An aspartate on a strand of the target, mannose-6-phosphate isomerase from Limosilactobacillus fermentum, stands out in this site: the starting antibody Fv surrounds it with hydrogen-bonding side chains. Every structure and outcome described here is a computed prediction, and none comes from a laboratory measurement.

Target sequence: MDMQVDEVVIPAATSFTWDDTSQNLILIVLAGHLFFNDQVAGPDQTLVVPAGQTTTLTVDGQEALHALLMVHQAPTMLAAPLLGC

Starting design: VH: EVQLVQSGAEVKKPGASVKVSCKASGYTFTDYFMHWVRQAPGQGLEWIGYINPPLDTTTYARKFQGRVTMTADTSTSTVYMELSSLRSEDTAVYYCARQASQTTTKLAYWGQGTLVTVSS VL: DVQVTQSPSSLSASVGDRVTITCRSSQSVKDSNGKSMLSWYLHKPGKAPQLLIYEASTRASGVPDRFSGSGSGTDFTLTISSLQPEDFATYYCQQGYESPFTFGQGTKVEIK

Modelled complex:
Amino acid sequence: MDMQVDEVVIPAATSFTWDDTSQNLILIVLAGHLFFNDQVAGPDQTLVVPAGQTTTLTVDGQEALHALLMVHQAPTMLAAPLLGC
Amino acid sequence: EVQLVQSGAEVKKPGASVKVSCKASGYTFTDYFMHWVRQAPGQGLEWIGYINPPLDTTTYARKFQGRVTMTADTSTSTVYMELSSLRSEDTAVYYCARQASQTTTKLAYWGQGTLVTVSS
Amino acid sequence: DVQVTQSPSSLSASVGDRVTITCRSSQSVKDSNGKSMLSWYLHKPGKAPQLLIYEASTRASGVPDRFSGSGSGTDFTLTISSLQPEDFATYYCQQGYESPFTFGQGTKVEIK
């Protein structure tokens, strides 16, 4: 297994970005609430943030976020033939 | 430059409500949390709550839960704080304050304050 | 809730004095990057509060070098190395870890 699990603590009313070309971000929420686009993840829920784009995540609500953080190498994407049309 | 301009002073009777406005300019309104803080005469600063305009979410101190409502109007870049069931203890200067950045809860930009007086 | 307690509640000082104010939080306000979510403000009657220090030790833009912050986790200090006439004011710490984002009770710095 090539994944490492870290515990992270992020203050309430805070945003951060995931801007990685090759690694997906996986967050398992232990406390607090994490907002991503139109989704929210609370305690015992998982949020997956894909590699290859800049994504802003927001900790909102009363509590600081406590989460388990993992990164996972995204598969290498070869040329997307439908984009060339 | 960032500017927060609040509505004028209010005089209210006990039991009434007050709605204070805070018009923001000089930044992208939906990118930042807006906080409300008050100071009663002879007292310290007291945090009331915040509104997060991009998500339209609010968080209030427990003391104000059920009496305060914060709203945002993105078309006018204005936040509002309404406090109901007013008591004499609610006499204070009310400030809106914006976070300095999305990544920290530091309050670098403040409105000029709005005096709300509650008297019988 | 995270509570913050300032000491002293007031002090008298002369221009040129070194002033030290402490703030203690009821729990750690540190994030997983090791940054402490503790800010210091200056407040004068009739004016809006002014941010002095954030993240325990980082000076806000335009704040003179005589203001410095230190501490980590739960114990924090604001120092004014050489008090100036414009520094007679009330100072507040505020924790930024989670709601409610509580202020200390304030420290009034008065002319001796």
């Amino acid at each position: 297994m090539d994944m490492q699990v870290d515990e992270v603590v992020i203050p309430a009313a805070t945003s951060f970005t995931w801007d990685d070309t090759s690694q997906n971000l996986i967050l398992i929420v232990l406390a607090g609430h994490l907002f991503f686009n139109d989704q929210v993840a609370g305690p015992d829920q998982t949020l997956v943030v894909p590699a290859g784009q800049t994504t802003t995540l927001t900790v909102d609500g009363q509590e600081a976020l406590h989460a388990l953080l993992m990164v996972h190498q995204a598969p290498t994407m070869l040329a997307a033939p439908l984009l060339g049309c | 430059e960032v500017q927060l301009v609040q509505s004028g002073a209010e005089v209210k009777k006990p039991g009434a409500s007050v709605k204070v406005s805070c018009k923001a300019s000089g930044y992208t309104f939906t990118d930042y949390f807006m906080h409300w803080v008050r100071q009663a005469p002879g007292q310290g600063l007291e945090w009331i709550g915040y509104i997060n305009p991009p998500l339209d979410t609010t968080t209030y101190a427990r003391k104000f839960q059920g009496r305060v409502t914060m709203t945002a109007d993105t078309s006018t870049s204005t936040v509002y704080m309404e406090l109901s069931s007013l008591r004499s203890e609610d006499t204070a200067v009310y400030y809106c304050a914006r976070q300095a950045s999305q990544t920290t809860t530091k309050l670098a930009y403040w409105g000029q304050g709005t005096l709300v007086t509650v008297s019988s | 809730d995270v509570q913050v307690t300032q000491s002293p509640s007031s002090l008298s000082a002369s221009v040129g004095d070194r002033v030290t104010i402490t703030c203690r939080s009821s729990q750690s306000v540190k994030d997983s990057n090791g940054k402490s979510m503790l800010s210091w403000y200056l407040h004068k009657p009739g004016k809006a509060p002014q941010l002095l220090i954030y993240e325990a030790s980082t000076r806000a833009s335009g704040v003179p070098d005589r203001f410095s912050g230190s501490g980590s986790g739960t114990d924090f200090t604001l120092t004014i190395s050489s008090l100036q006439p414009e520094d007679f004011a009330t100072y507040y710490c505020q924790q930024g870890y989670e709601s409610p984002f509580t202020f200390g009770q304030g420290t009034k710095v008065e002319i001796k």

HC and LC mark residues of the antibody's heavy and light chains, and residues without either label belong to the target. Numbering runs sequentially along each chain, without an antibody scheme.

The aspartate is Asp60, and its partners are HC Tyr50, HC Asn52 and HC Thr57 in CDR-H2. Beyond it lies a loop, Gly61 to Ala64, which meets both antibody chains. A second stretch, Val8 to Ser15, offers mostly small or nonpolar side chains and accessible backbone. Each design is made from the best so far, called the reference, and compared with it. The starting design is the first reference.

Problem: What happens when HC Ala108→Glu is combined with LC Gly96→Asn?

Solution: The design is expected to be a far weaker binder. In the reference, HC Ala108 has no consistent target contact, and LC Gly96 only grazes Pro11 and Ala12. The variant cannot be placed reliably on the target. Both mutations enlarge a small residue, so crowding is possible, but this pair does not reveal which is responsible.

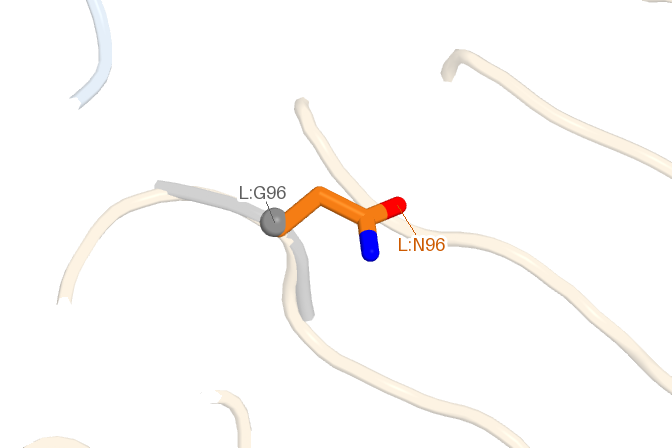
LC Gly96→Asn is shown with the old residue in gray and the new in orange; target residues, blue in these close-ups, are too distant to appear here. Dashes in these pictures mark polar contacts in a single prediction; the text counts only contacts that most of the models share.

Problem: How does LC Tyr97→Phe, in CDR-L3, compare with the reference?

Solution: It scores above the starting design and becomes the reference. Removing the hydroxyl gives up a hydrogen bond to His66, while the ring still rests against Val9 and Ala64 and the backbone still bonds to that of Ala12. This largely nonpolar patch may suit a plain ring, since a hydroxyl can cost more to strip of water than its hydrogen bond repays.

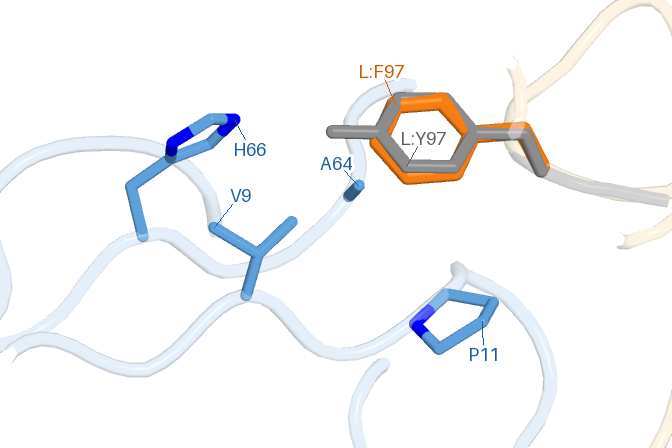
LC Tyr97→Phe is shown with target Val9, Pro11, Ala64 and His66.

Problem: What is the effect of HC Thr57→Asn together with HC Gln102→Ile?

Solution: The modelled interaction gets weaker, and neither mutation is kept. HC Asn57 still bonds to Asp60, and HC Ile102 adds packing on Ser15 to the existing backbone bond. Nearby, however, HC Asn52 loses its bond to Asp60, HC Tyr50 leaves Ala13 and HC Thr59 leaves Gln62. New contacts from HC Tyr50 and LC Ser99 around Gly61 and Gln62 apparently do not compensate for the disturbed network.

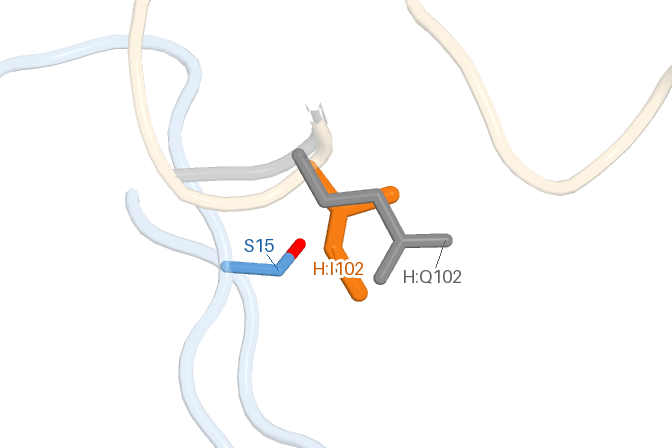
HC Gln102→Ile appears beside target Ser15.

Problem: How does the design fare with LC Phe97→Leu?

Solution: This mutation is predicted to destabilize the complex, so phenylalanine stays. Leucine retains the Ala64 contact and the backbone bond to Ala12, but lies against Pro11 instead of Val9. Being hydrophobic seems insufficient here; the reach and flat face of a ring probably matter too.

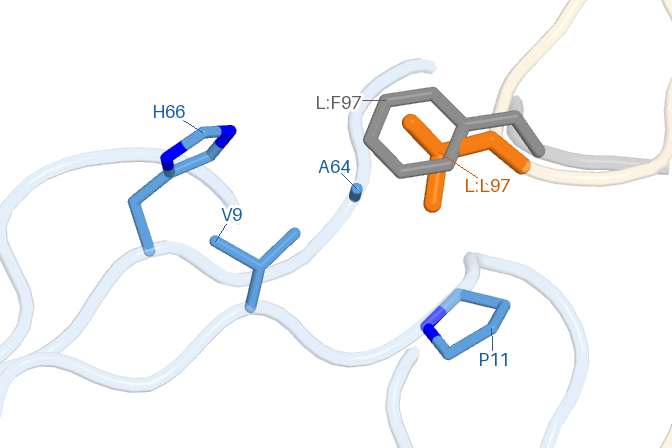
LC Phe97→Leu is drawn among target Val9, Pro11, Ala64 and His66.

Problem: What follows from HC Phe33→Tyr plus HC Thr103→Glu?

Solution: The design scores far below the reference. HC Phe33, in CDR-H1, normally sits against Ala13, Thr58 and Asp60, while HC Thr103 just brushes Thr14 and Ser15. No dependable arrangement emerges for the variant. An added hydroxyl may crowd the ring's snug position, though the new charge could also be responsible.

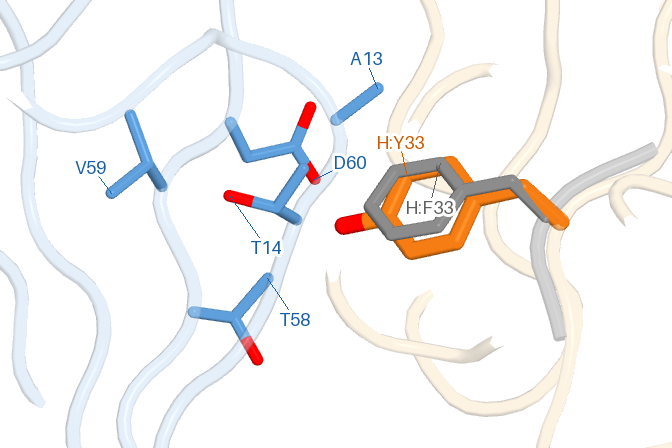
HC Phe33→Tyr is laid onto the earlier design's pose, with target Ala13, Thr14, Thr58, Val59 and Asp60.

Problem: What does LC Gly96→Asp do on its own?

Solution: A far weaker binder is expected. Glycine makes only glancing contact with Pro11 and Ala12, yet with aspartate the antibody has no well-defined position on the target. This single mutation shows that a lightly contacting residue can matter greatly. CDR-L3 may need glycine's small size or backbone freedom here.

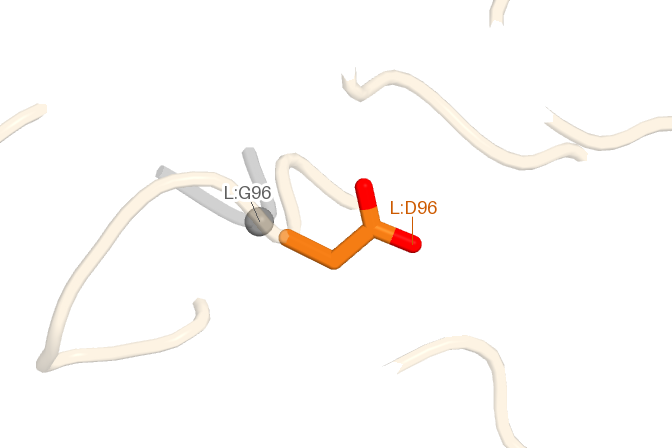
LC Gly96→Asp is shown with no target residue near enough to draw.

Problem: How do LC Ser32→Ile and LC Phe97→Leu perform together?

Solution: The modelled interaction gets much weaker. LC Ser32, in CDR-L1, normally touches Val8 and Val9 and bonds to the Val9 backbone through both its backbone and its hydroxyl. The variant's contacts are too uncertain to read. Leucine was already unfavorable alone, and the larger drop suggests that isoleucine adds to the harm, perhaps because both mutations disturb the hold on Val9.

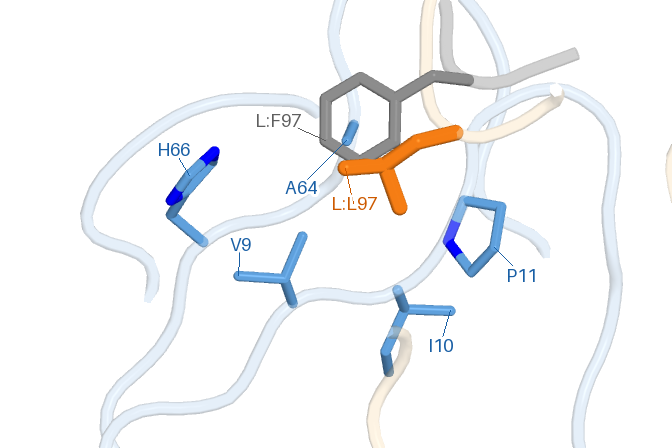
LC Phe97→Leu appears with target Val9, Ile10, Pro11, Ala64 and His66.

Problem: What results from HC Gln99→Leu with LC Met37→Trp?

Solution: The pair is predicted to destabilize the complex severely. In the reference, HC Gln99 bonds to the backbone of Ala13 and LC Met37 leans on Pro11; the variant yields no trustworthy placement. Leucine cannot make that side-chain bond, and tryptophan may be too bulky beside the proline. Either or both could explain the loss.

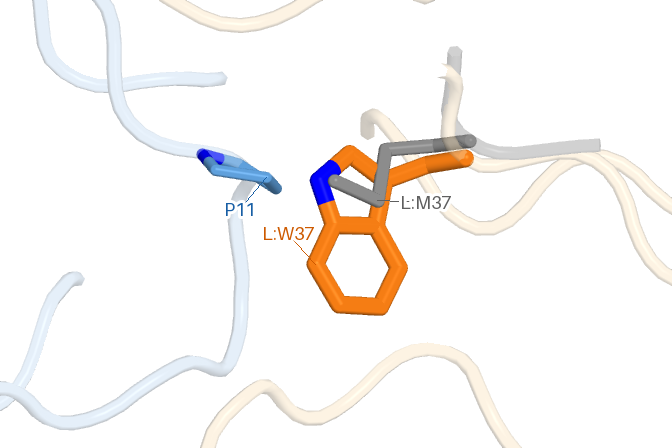
LC Met37→Trp is drawn next to target Pro11.

Problem: Where does a design with HC Tyr32→His and LC Ser99→Ala rank?

Solution: It is expected to be a stronger binder, and both mutations enter the reference. LC Ala99 keeps serine's packing and backbone bond with Gln62, so the hydroxyl appears dispensable. HC position 32 has no persistent target contact before or after, and HC Phe33 loses its contact with Thr58. The contacts do not explain the gain, and neither mutation can take sole credit.

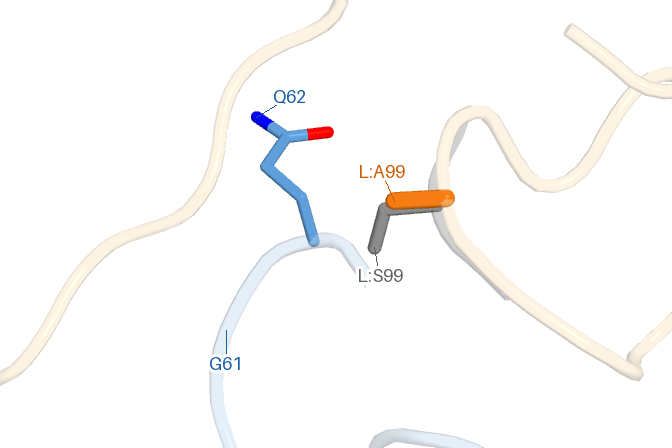
LC Ser99→Ala is shown beside target Gly61 and Gln62.

Problem: What happens with LC Gly96→Asn and LC Ala99→Ser?

Solution: This design scores below the reference and is set aside. LC Asn96 skims Pro11 but no longer Ala12. The restored serine makes the same Gln62 contacts as alanine, and HC Phe33 regains Thr58. The result fits a preference for glycine at LC position 96, although undoing the alanine may also contribute.

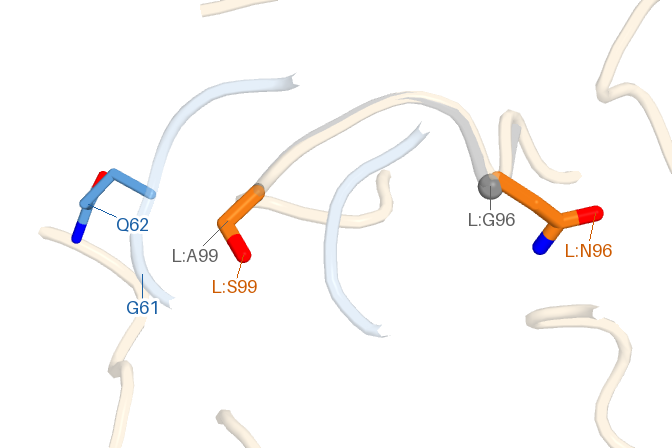
LC Ala99→Ser and LC Gly96→Asn appear with target Gly61 and Gln62.

Problem: How does the complex respond to HC Leu55→Ile and HC Thr104→Ser?

Solution: The modelled interaction stays about as strong, and the reference is unchanged. Isoleucine meets Phe35 as leucine does, serine remains at the fringe of Thr14, and HC Phe33 picks up Thr58. Both mutations preserve the character of the side chain, which probably explains why they are tolerated.

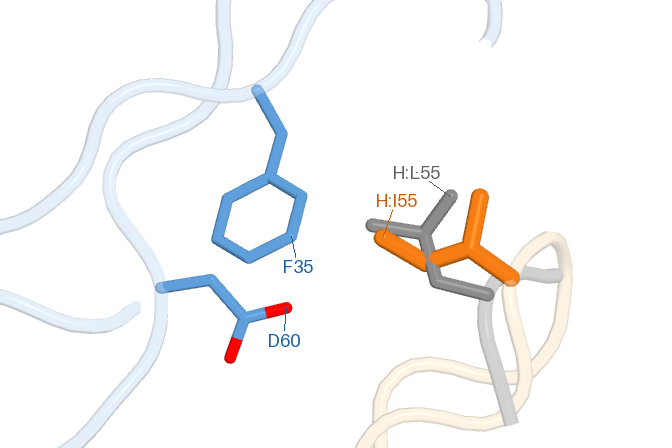
HC Leu55→Ile is drawn with target Phe35 and Asp60.

Problem: What do HC Gln102→Tyr and HC Lys106→Glu, both in CDR-H3, do?

Solution: Together they are predicted to stabilize the complex, and this design becomes the reference. HC Tyr102 keeps the backbone pairing with Ser15 and now also packs against it, while HC Phe33 recovers Thr58. HC position 106 makes no lasting target contact with either charge. The added packing is a plausible benefit, but isoleucine also supplied it in an unfavorable pair, and an indirect effect of the charge reversal cannot be excluded.

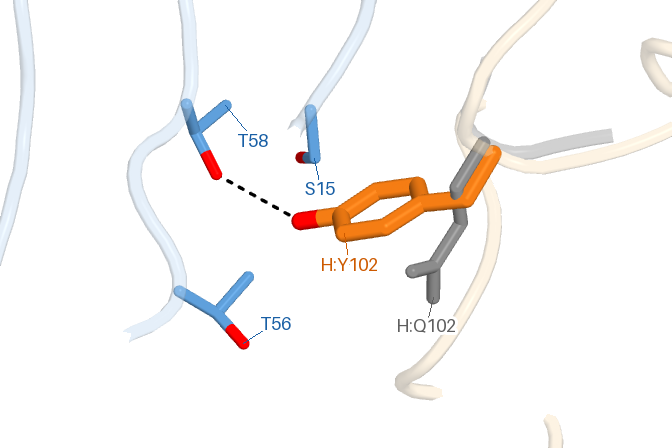
HC Gln102→Tyr is shown with target Ser15, Thr56 and Thr58.

Problem: How does HC Ala108→Glu fare by itself?

Solution: It scores about level with the reference and is not carried forward. Neither side chain engages the target consistently, although HC Thr57 gains contact with Phe35 and LC Phe97 with Pro11. This tolerance points toward LC Gly96→Asn as the greater liability in the first design, with the caution that the surrounding sequence has since changed.

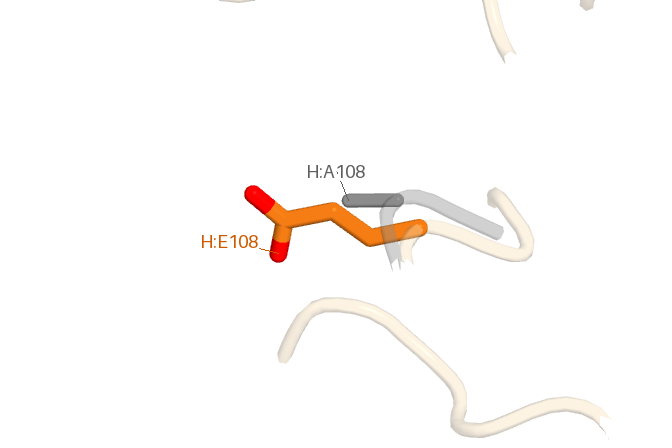
HC Ala108→Glu is shown with no target residue within drawing distance.

Problem: What is the consequence of LC Glu98→Thr?

Solution: The design is expected to be a much weaker binder. Glutamate lies along Glu63 and Ala64 and bonds to the Ala64 backbone; with threonine, no convincing binding arrangement is found. A short, branched side chain probably cannot reproduce that fit. Glutamate thus appears well suited here despite the neighboring acid on the target.

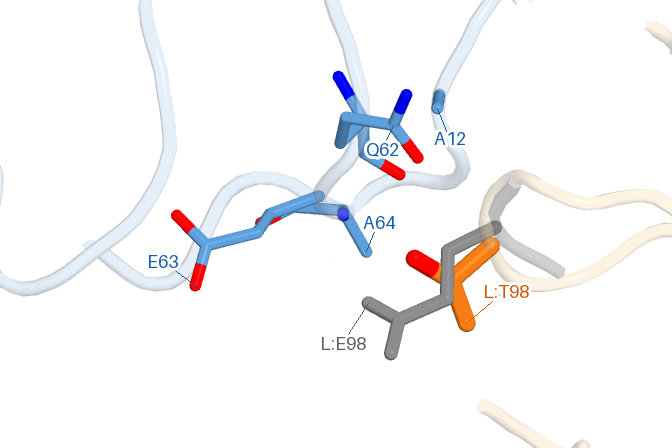
LC Glu98→Thr is laid onto the earlier design's pose, with target Ala12, Gln62, Glu63 and Ala64.

Problem: What does HC Thr59→Asp change?

Solution: The modelled interaction weakens, so threonine is retained. Threonine touches Gly61 and Gln62, whereas aspartate keeps only Gln62. That target residue also loses its hydrogen bond with the backbone of HC Tyr60 and gains one with the backbone of LC Ala99. Lost packing may be the cause, as may a negative charge near a stretch already carrying Asp60 and Glu63.

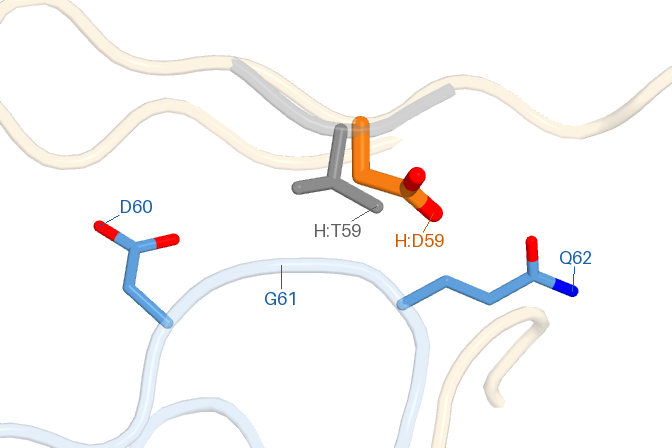
HC Thr59→Asp appears beside target Asp60, Gly61 and Gln62.

Problem: How does HC Leu55→Met with LC Ser32→Trp compare?

Solution: Predicted stability is about the same, and the reference stands. Tryptophan keeps the contacts with Val8 and Val9, including the backbone pairing, and extends to Ile10 and Leu69, but lacks serine's side-chain bond. Meanwhile, HC Met55 does not hold Phe35 and HC Thr105 leaves Ala13. The gains and losses may cancel.

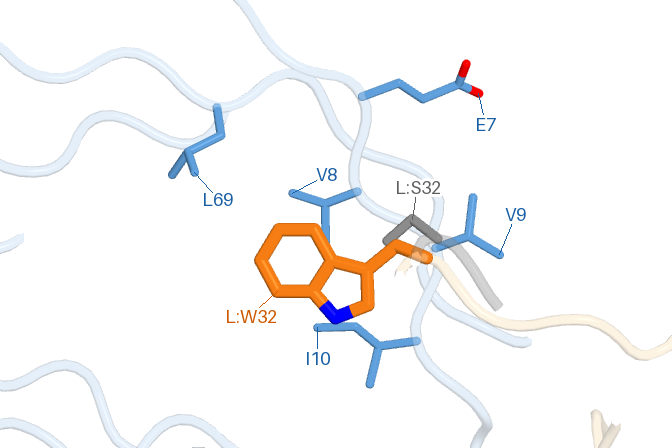
LC Ser32→Trp is drawn with target Glu7, Val8, Val9, Ile10 and Leu69.

Problem: What comes of LC Met37→Leu combined with LC Gly96→Tyr?

Solution: The design scores far below the reference. Both original residues lie by Pro11, methionine packed against it and glycine scarcely in contact, and the variant's placement is unresolved. A large ring in place of glycine is a likely cause, given the other mutations there, but leucine's share is unknown.

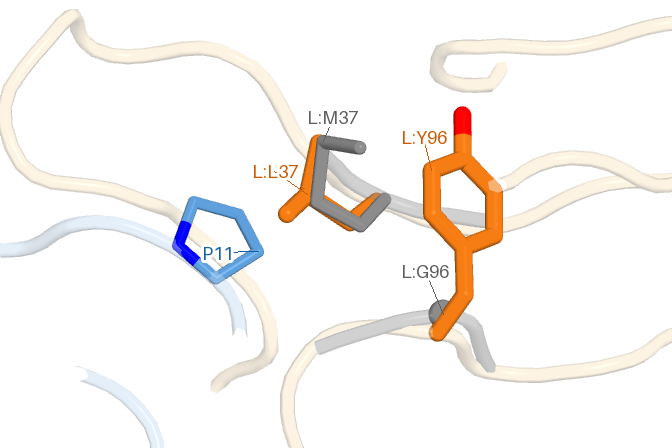
LC Met37→Leu and LC Gly96→Tyr are laid onto the earlier design's pose, beside target Pro11.

The best design overall carries HC Tyr32→His, HC Gln102→Tyr, HC Lys106→Glu, LC Tyr97→Phe and LC Ser99→Ala. It is expected to be a far stronger binder than the starting design, and its interface is predicted with confidence.

Final design: VH: EVQLVQSGAEVKKPGASVKVSCKASGYTFTDHFMHWVRQAPGQGLEWIGYINPPLDTTTYARKFQGRVTMTADTSTSTVYMELSSLRSEDTAVYYCARQASYTTTELAYWGQGTLVTVSS VL: DVQVTQSPSSLSASVGDRVTITCRSSQSVKDSNGKSMLSWYLHKPGKAPQLLIYEASTRASGVPDRFSGSGSGTDFTLTISSLQPEDFATYYCQQGFEAPFTFGQGTKVEIK

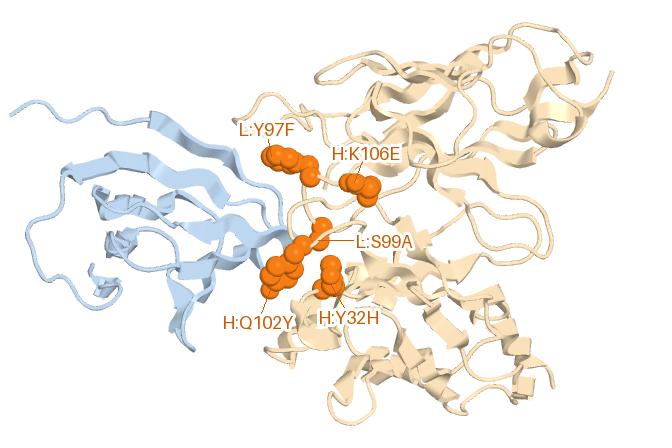
The whole final complex shows the target in pale blue and the binder in pale orange, with side chains that differ from the start as orange spheres.

Against this target, the predictions favor nonpolar packing from Val9 to Ala13, supplied by LC Phe97, LC Met37, LC Phe101 and HC Phe33. At LC position 97, phenylalanine outranks both tyrosine and leucine. They also favor neutral hydrogen-bond donors around Asp60 (HC Tyr50, HC Asn52 and HC Thr57), with HC Thr59 and the long side chain of LC Glu98 along the adjoining loop. HC Gln99 gives the Ala13 backbone a polar partner, and either leucine or isoleucine at HC position 55 covers Phe35.

Backbone pairing joins LC position 32 to Val9, LC 97 to Ala12, LC 99 to Gln62 and HC 102 to Ser15. These bonds survive several side-chain changes, leaving room to adjust packing; the best design uses a small alanine at LC 99 and a tyrosine at HC 102. The predictions argue against replacing LC Gly96, shortening LC Glu98 to threonine or putting aspartate at HC position 59. Mutations at HC Phe33, HC Gln99 and LC Met37 also look risky, though that evidence comes only from paired changes.